# A helical minibinder against ethylmalonyl-CoA/methylmalonyl-CoA epimerase

The target, ethylmalonyl-CoA/methylmalonyl-CoA epimerase: MIGRLNHVAIAVPDLEAAAAQYRNTLGAEVGAPQDEPDHGVTVIFITLPNTKIELLHPLGEGSPIAGFLEKNPAGGIHHICYEVEDILAARDRLKEAGARVLGSGEPKIGAHGKPVLFLHPKDFNGCLVELEQV

The starting binder, 93 residues long: GLSYKEAANEIDSFVADVYYLPMSPEEALKNLKKVLDKKYYKLFKKLMRKYIKLAEKEAKKKGLNSSKFMALLIDYLEMAAKEFLKIYKKENQ

Computed backbone of the complex, before any changes:
Amino acid sequence: MIGRLNHVAIAVPDLEAAAAQYRNTLGAEVGAPQDEPDHGVTVIFITLPNTKIELLHPLGEGSPIAGFLEKNPAGGIHHICYEVEDILAARDRLKEAGARVLGSGEPKIGAHGKPVLFLHPKDFNGCLVELEQV
Amino acid sequence: GLSYKEAANEIDSFVADVYYLPMSPEEALKNLKKVLDKKYYKLFKKLMRKYIKLAEKEAKKKGLNSSKFMALLIDYLEMAAKEFLKIYKKENQ
């Protein structure tokens, strides 16, 4: 069902400090901050050979990750995104296996312009799993 | 109707919808309408709205910003969920 690891999203309280840790301590290639006001975040991409890290910080009032950071003030992994070839088939198989699809249970267009689903973190050891249609 | 375990899963998904996606509580409530008996849907809606009002009152009194309000709201919705499931368990044992 799942293919490539598309990204790991990490919510951080201080975007520049987090980026500096990846750049200076881990020697990673760290991109410039990009404001995404329609999604309520500023993102920094960390590009790896096989995936990317998305460092996320709230942008504007009502950011979708503001509550997460309030409950996790040091930051943390917000979600892990896997690619799928057929998101409707994936949805159907996951429901048959007893995994809980969040929201309406139907795919929605995500931040990358592709259909996505989110899976309940209790079904994946506390990890919020995102599936993204390739 | 749903078993207690099934109802607990649905209420837990409601809280996750509000916290992670996020959805507004009223939007997430629509998903519960599809799976709960009418009696229990109305009960949860009433409890949810009661606890939202309590969260709003506390947030206004403390002058909380939107991020602190969201965290407080999740705590109050978890209280609504606990009260609902306590009633559900008692009536469906």

The site has two sides. On one, a target loop from Glu61 to Pro64 leads into a helix bearing Gly67, Phe68, Glu70 and Lys71. On the other, a loop carrying Arg100, Leu102 and Gly103 lies beside His120, Pro121 and Lys122. The binder's helix 1 spans both sides, its helix 4 lies against the target helix, and its helix 2 reaches the Gly103 loop.

All structures here, and all gains, losses and neutral effects, are computational estimates rather than measurements. Each candidate is made from the baseline, the best design so far, and its changes carry forward only if it becomes the new baseline.

## Helix 1 and the target helix

Predicted binding of the target deteriorates sharply after p.Asp12Pro/p.Ser13Trp/p.Pro22Ile. In the baseline, binder Asp12 forms salt bridges with target Arg100 and Lys122, Ser13 grazes the target, and Pro22 rests on target Pro64. The candidate cannot be placed reliably, so there are no new contacts to read. Proline removes a charge and may distort helix 1, and tryptophan may be too bulky, but the effects cannot be separated.

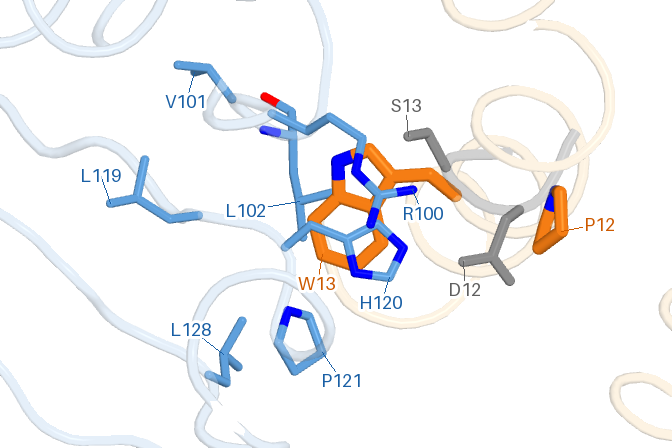
The changes p.Ser13Trp/p.Asp12Pro, laid onto the baseline pose near target Arg100, Leu102 and His120, with old side chains gray, new ones orange and target residues blue. Only one of the repeated predictions is pictured each time, with dashes for its possible hydrogen bonds; a bond that most other predictions lack is treated as absent in the text.

In the binder, p.Ser13Tyr/p.Tyr19Asp/p.Lys68Tyr is expected to lower affinity. The binder sits differently, with Tyr13 against target Arg100, His120 and Lys122 and hydrogen-bonded to Asp123. Binder Asp19 pairs with target Lys71 but gives up the tyrosine's packing on Phe68 and Lys71, while Tyr68 loses the lysine's salt bridge to target Glu70. The new contacts apparently do not repay these losses.

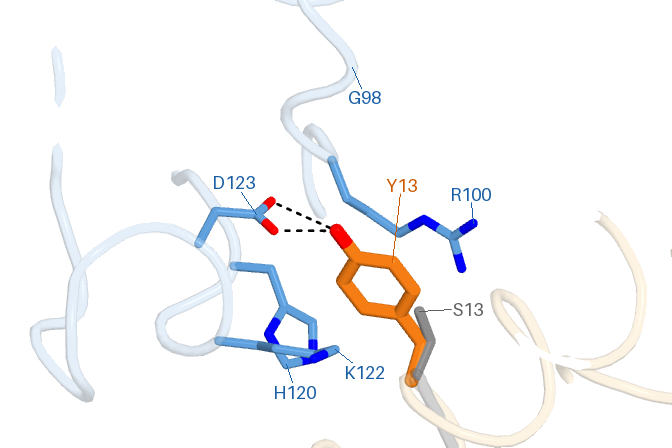
The change p.Ser13Tyr, with the old binder laid onto the new pose, beside target Arg100, His120, Lys122 and Asp123.

Scoring p.Asp17Tyr/p.Ala71Asn suggests much poorer predicted binding. Binder Asp17 ordinarily hydrogen-bonds to the backbone of target Gly103, and Ala71 sits against target Glu70. No trustworthy arrangement emerges for the candidate. Either larger side chain might obstruct a close approach, though that remains an inference.

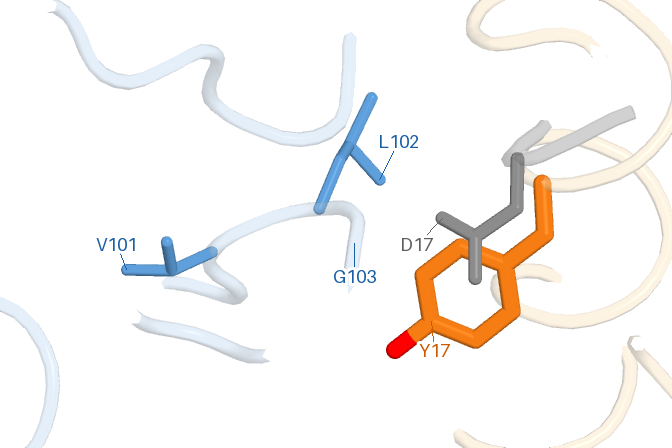
The change p.Asp17Tyr beside target Val101, Leu102 and Gly103.

Relative to the baseline, p.Ala16Glu weakens the modelled association. Binder Ala16 lies against target Leu102 and His120. Glutamate keeps those contacts and reaches Pro121, while binder Tyr20 picks up target His78. The added contact brings no net benefit, probably because a carboxylate is costly to strip of water against a largely nonpolar patch.

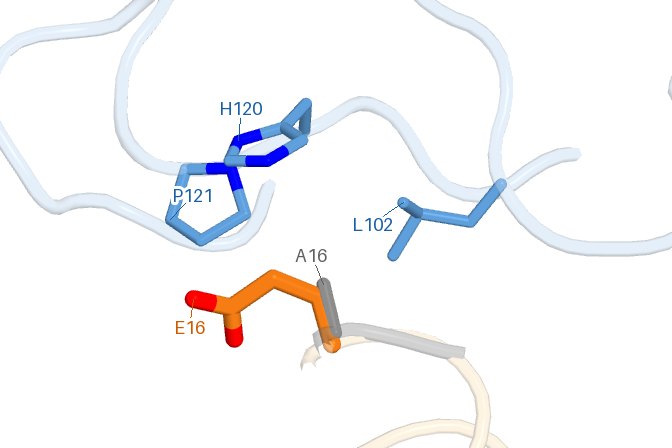
The change p.Ala16Glu among target Leu102, His120 and Pro121.

Computed binding deteriorates after p.Asp75Ser. Binder Asp75, on helix 4, forms a salt bridge with target Lys71, which the short, neutral serine scarcely reaches. As this is the only change, the lost charge pair is the likely cause.

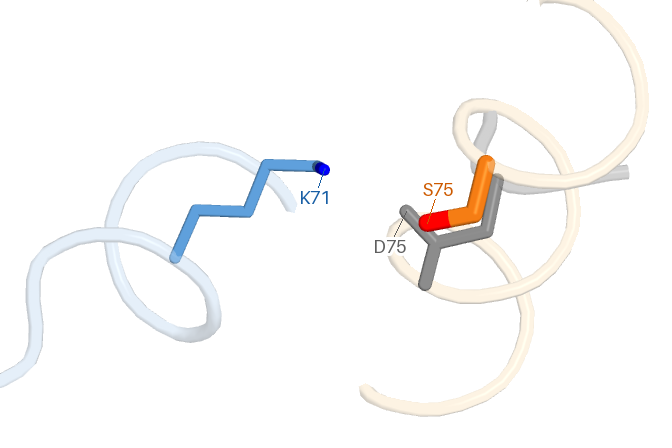
The change p.Asp75Ser opposite target Lys71.

## The Gly103 loop and the surface around Phe68

The pair p.Asp17Glu/p.Ser67Gly is expected to raise affinity, and this candidate becomes the baseline. Binder Glu17 keeps the hydrogen bond to the backbone of target Gly103 and, with its extra methylene, also lies against Leu102 and Gly103. Binder Gly67 largely gives up the serine's contact with target Ala66. Elsewhere, binder Asn31 settles against target Gly103 and Ser66 bonds to the backbone of target Gly62, while Leu21 leaves target Leu102. Glutamate's reach is a plausible explanation, but neither change is tested alone.

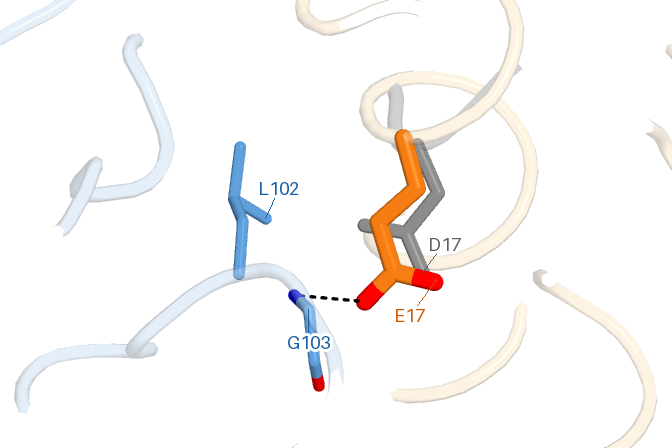
The change p.Asp17Glu beside target Leu102 and Gly103.

Evaluating p.Asp12Thr/p.Tyr19Ser/p.Gly67Tyr suggests far poorer predicted binding. Binder Thr12 hydrogen-bonds to target Arg100 but lacks the salt bridge to Lys122. Ser19 loses the tyrosine's packing on target Phe68 and Lys71 and its hydrogen bond to Asn72. Binder Tyr67 finds target Pro58 and Ala66, yet neighbouring Ser66 lets go of target Glu61 and Gly62. With both helices affected, the blame may be shared.

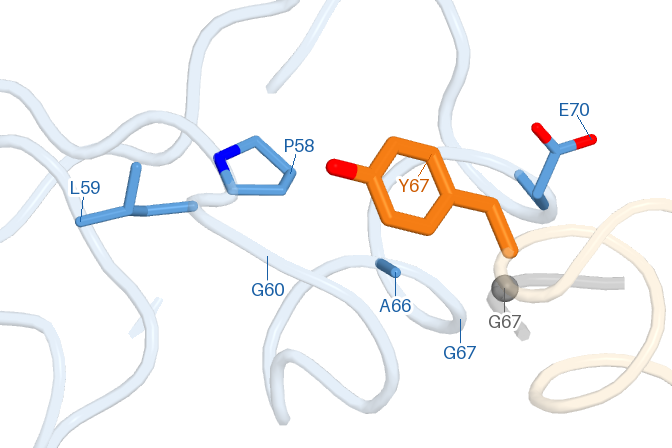
The change p.Gly67Tyr near target Pro58, Ala66, Gly67 and Glu70.

Against the baseline, p.Tyr19Met greatly weakens the predicted association. Methionine only brushes target Pro64 and replaces none of the tyrosine's contacts with Phe68, Lys71 and Asn72. Binder Ser66 again loses its hydrogen bonds. Hydrophobicity alone seems insufficient at position 19, where tyrosine offers both a flat ring for packing and a hydroxyl for bonding.

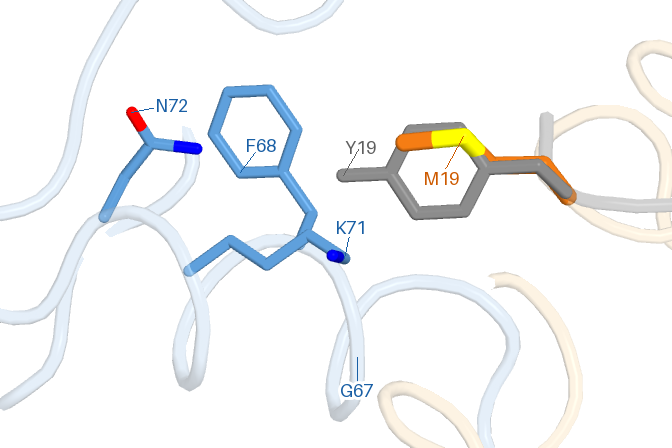
The change p.Tyr19Met beside target Phe68, Lys71 and Asn72.

## Around target Arg100 and Glu70

Modelled binding remains comparable after p.Asn9Asp, and the change is not kept. Binder Asn9 lies against target Arg100 and hydrogen-bonds to it, whereas aspartate keeps the packing and forms a salt bridge. Competition from water may leave the charge pair worth little more than the neutral bond.

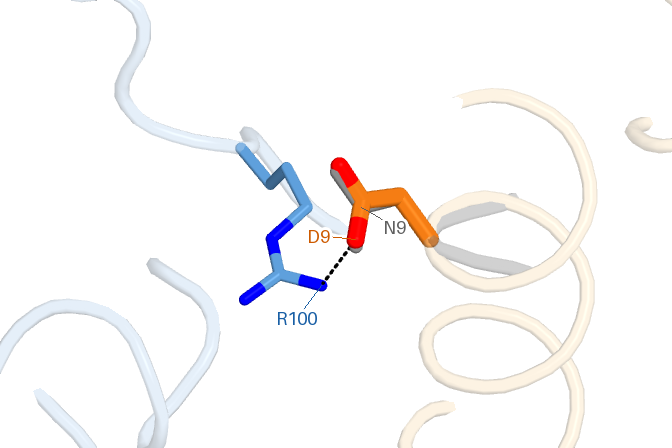
The change p.Asn9Asp next to target Arg100.

Introducing p.Glu17Thr/p.Ala71Gln is expected to lower affinity. Binder Thr17 still bonds to the backbone of target Gly103 but no longer reaches Leu102. Gln71 only skims the target helix, where alanine fits against Glu70 and Lys71, and binder Tyr19 loses its contact with target Lys71. This is consistent with a need for reach at 17 and compactness at 71, without establishing either.

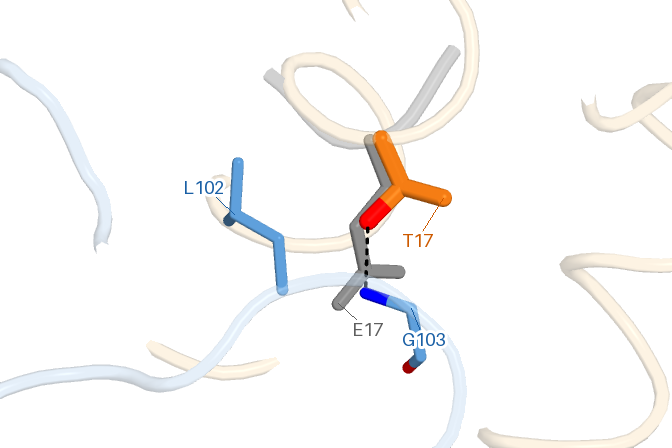
The change p.Glu17Thr beside target Leu102 and Gly103.

Scoring p.Glu27Asp/p.Lys68Leu points to poorer predicted binding. Binder position 27 makes no lasting target contact with either side chain. Leu68 still lies against target Glu70 but cannot form the lysine's salt bridge, which makes it the likelier culprit. Binder Met23 also slips off target Gly103.

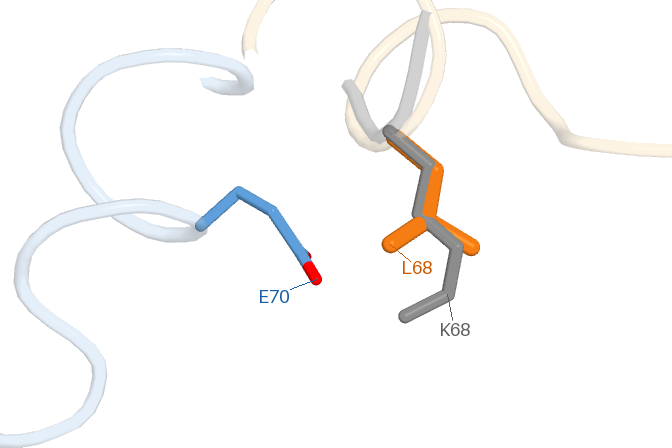
The change p.Lys68Leu opposite target Glu70.

Relative to the baseline, p.Lys68Thr weakens the computed association. Threonine likewise touches target Glu70 without pairing with its charge, and binder Ser66 loses its bonds to target Glu61 and Gly62. Here position 68 is isolated, and the shortfall with a polar replacement, following that with a nonpolar one, suggests that the positive charge matters.

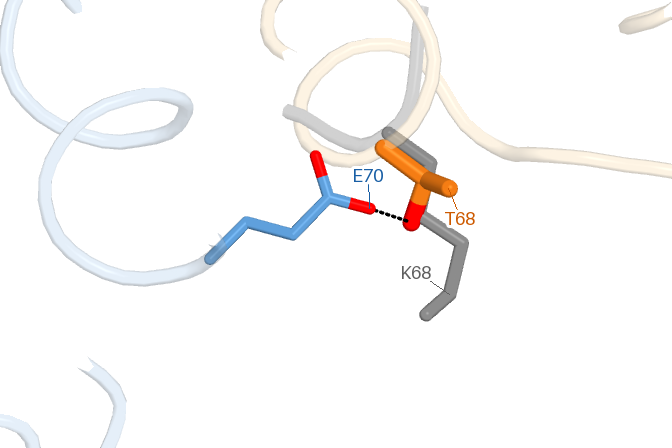
The change p.Lys68Thr opposite target Glu70.

Predicted binding after p.Ala16Glu/p.Tyr20Gln/p.Ser66Arg deteriorates markedly. Binder Glu16, already unfavorable alone, now touches target His120 and Pro121 but loses Leu102. Gln20 keeps the tyrosine's contacts with target Phe68 and Leu128 and gains a backbone hydrogen bond to His78, but leaves Pro121. Arg66 merely rests on target Gly62, where serine hydrogen-bonds to the loop. Putting polar groups into the nonpolar centre probably contributes, although the shares are unknown.

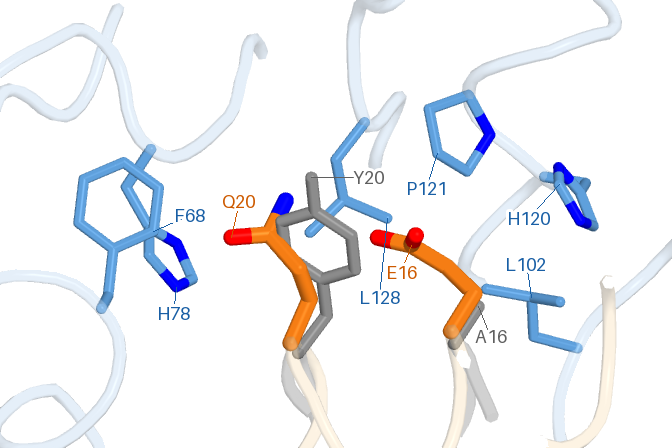
The changes p.Tyr20Gln/p.Ala16Glu among target Phe68, His78, Leu102, His120, Pro121 and Leu128.

The combination p.Asn9Arg/p.Glu27Lys is expected to leave affinity about intact, and the baseline stands. Binder Arg9 stays against target Arg100, despite their like charges, and hydrogen-bonds to the backbone of Gly98 instead. Lys27 comes near target Lys108, where glutamate has no persistent contact. These flexible side chains may tolerate the repulsion, or the new bond may offset it.

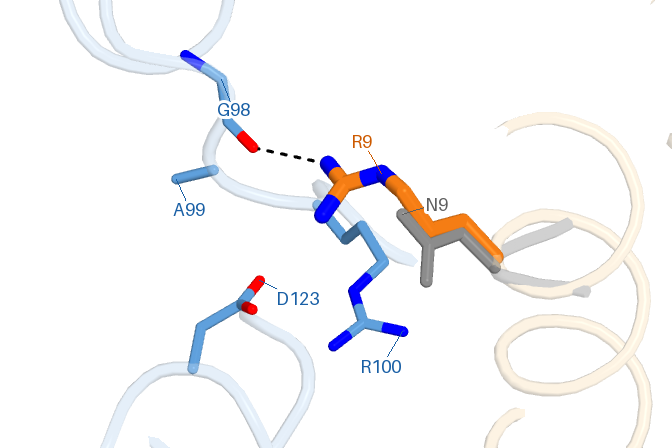
The change p.Asn9Arg near target Gly98, Arg100 and Asp123.

## The Ser63 loop and the His120 patch

Evaluating p.Met70Gln suggests better predicted binding, and the change joins the baseline. Binder Met70 simply rests on target Gly67. Glutamine preserves that contact and adds hydrogen bonds to the backbone of Ser63 and Gly67. An amide of similar length seems to suit this exposed main chain better than a thioether, even though binder Ser66 loses its bond to target Glu61.

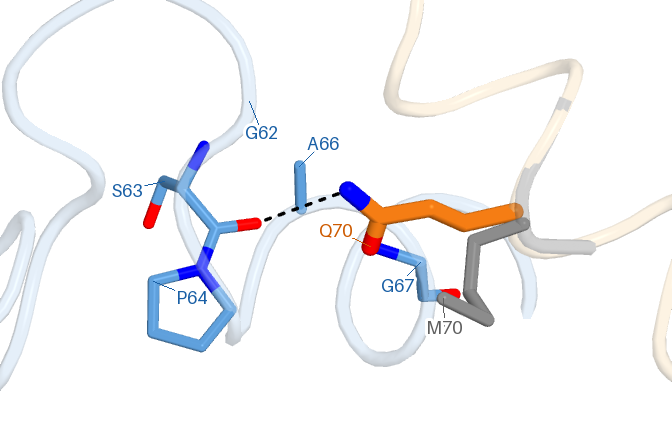
The change p.Met70Gln beside target Ser63, Pro64 and Gly67.

Compared with this baseline, p.Ser13Tyr/p.Leu21Phe/p.Asn31Asp severely weakens the modelled association. Beforehand, binder Leu21 lies on target Phe118 and Asn31 bonds to the backbone of target Gly103. Afterwards the placement is too uncertain to interpret. Every candidate with an aromatic residue in place of Ser13 has fared worse, which hints at limited room, but each also carries other changes.

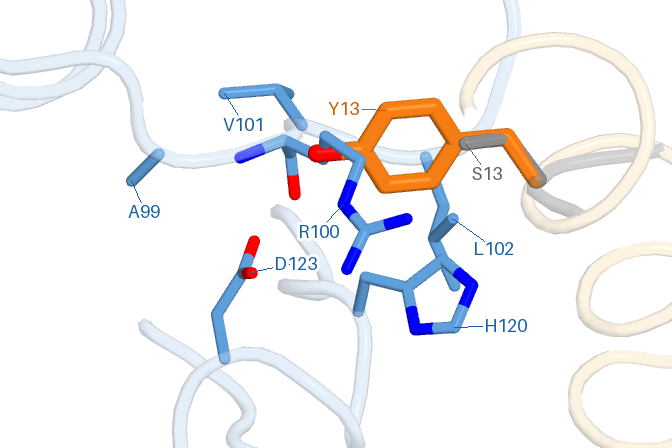
The change p.Ser13Tyr, laid onto the baseline pose near target Arg100, Leu102, His120 and Asp123.

Computed binding deteriorates after p.Asp12Asn. The binder's backbone hydrogen bond to target His120 survives, but the salt bridge to Lys122 disappears, and binder Ser66 regaining target Glu61 does not compensate. Since asparagine has nearly the shape of aspartate, this is good evidence that position 12 benefits from a negative charge.

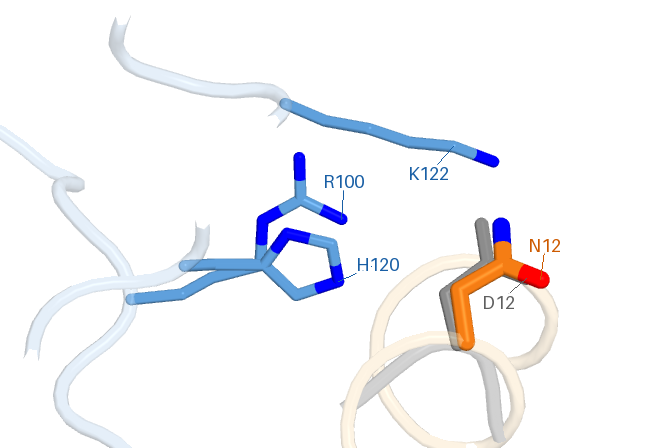
The change p.Asp12Asn beside target Arg100, His120 and Lys122.

## The binder's body and the interface rim

In the binder, p.Leu29Ala/p.Leu54Lys is expected to leave affinity essentially unchanged, and neither change is kept. These positions, in helices 2 and 3, make no sustained contact with the target before or after, which fits the neutral result.

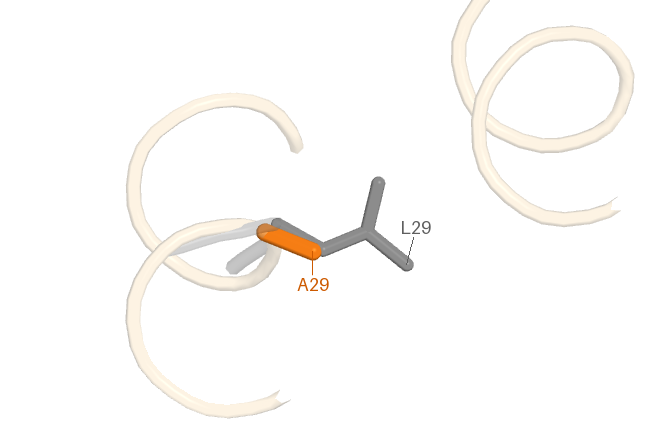
The change p.Leu29Ala, with no target residue near enough to draw.

Scoring p.Glu10Ala/p.Met23Leu/p.Ile52Val suggests better predicted binding, and all three changes are kept. Binder positions 10 and 52 have no stable target contact in either form. In the loop after helix 1, Leu23 gives up the methionine's contact with target Gly103 and only grazes Lys108. Binder Lys34 gains a hydrogen bond to the backbone of target Ser104 and Ser66 recovers target Glu61, while Asn31 loses its bond to target Gly103. A subtle resettling is possible, but the contacts of the changed residues do not explain the gain.

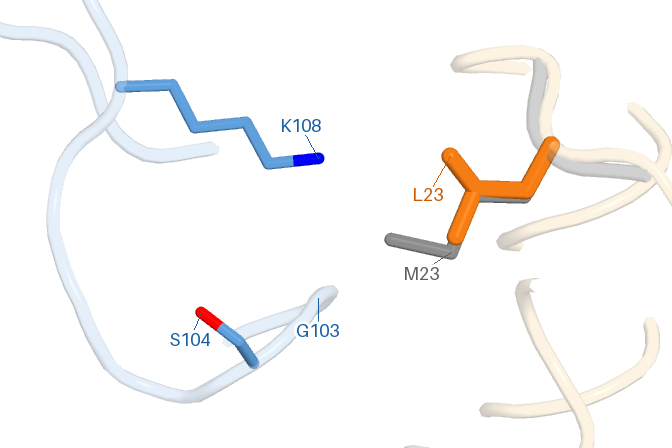
The change p.Met23Leu near target Gly103, Ser104 and Lys108.

## The whole interface

That candidate is the best design overall, carrying p.Glu10Ala/p.Asp17Glu/p.Met23Leu/p.Ile52Val/p.Ser67Gly/p.Met70Gln. It is predicted to bind far better than the starting binder, and its interface is modelled with confidence.

Its sequence: GLSYKEAANAIDSFVAEVYYLPLSPEEALKNLKKVLDKKYYKLFKKLMRKYVKLAEKEAKKKGLNSGKFQALLIDYLEMAAKEFLKIYKKENQ

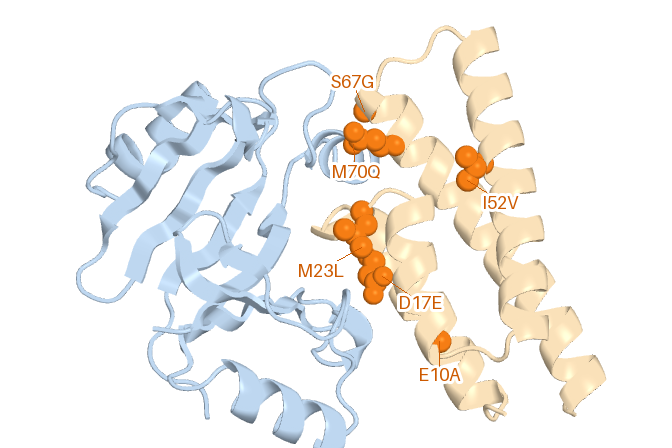
The whole final complex, with the target pale blue, the binder pale orange and the side chains that differ from the start as orange spheres.

The predictions favor a largely nonpolar centre on binder helix 1. Tyr19 has the clearest support, lying against target Phe68 and Lys71 and bonding to Asn72. Beside it, a small, uncharged Ala16 suits target Leu102 and His120. Binder Tyr20 covers target Phe68, Pro121 and Leu128, and Leu21 covers target Phe118, though neither is tested alone.

Around that centre they favor complementary charges: binder Asp12 for target Lys122 and Arg100, Lys68 for target Glu70, and Asp75 for target Lys71. Where the target exposes backbone, they favor polar side chains long enough to pack as well as bond, namely binder Gln70 at target Ser63 and Gly67 and, less certainly, Glu17 at target Gly103. Binder position 9 appears to accept either charge.

The predictions argue against neutralizing binder positions 12, 68 or 75, removing the ring at 19, or putting glutamate at 16. Larger residues at 13 and 71 also look unfavorable, although that evidence comes only from combined changes.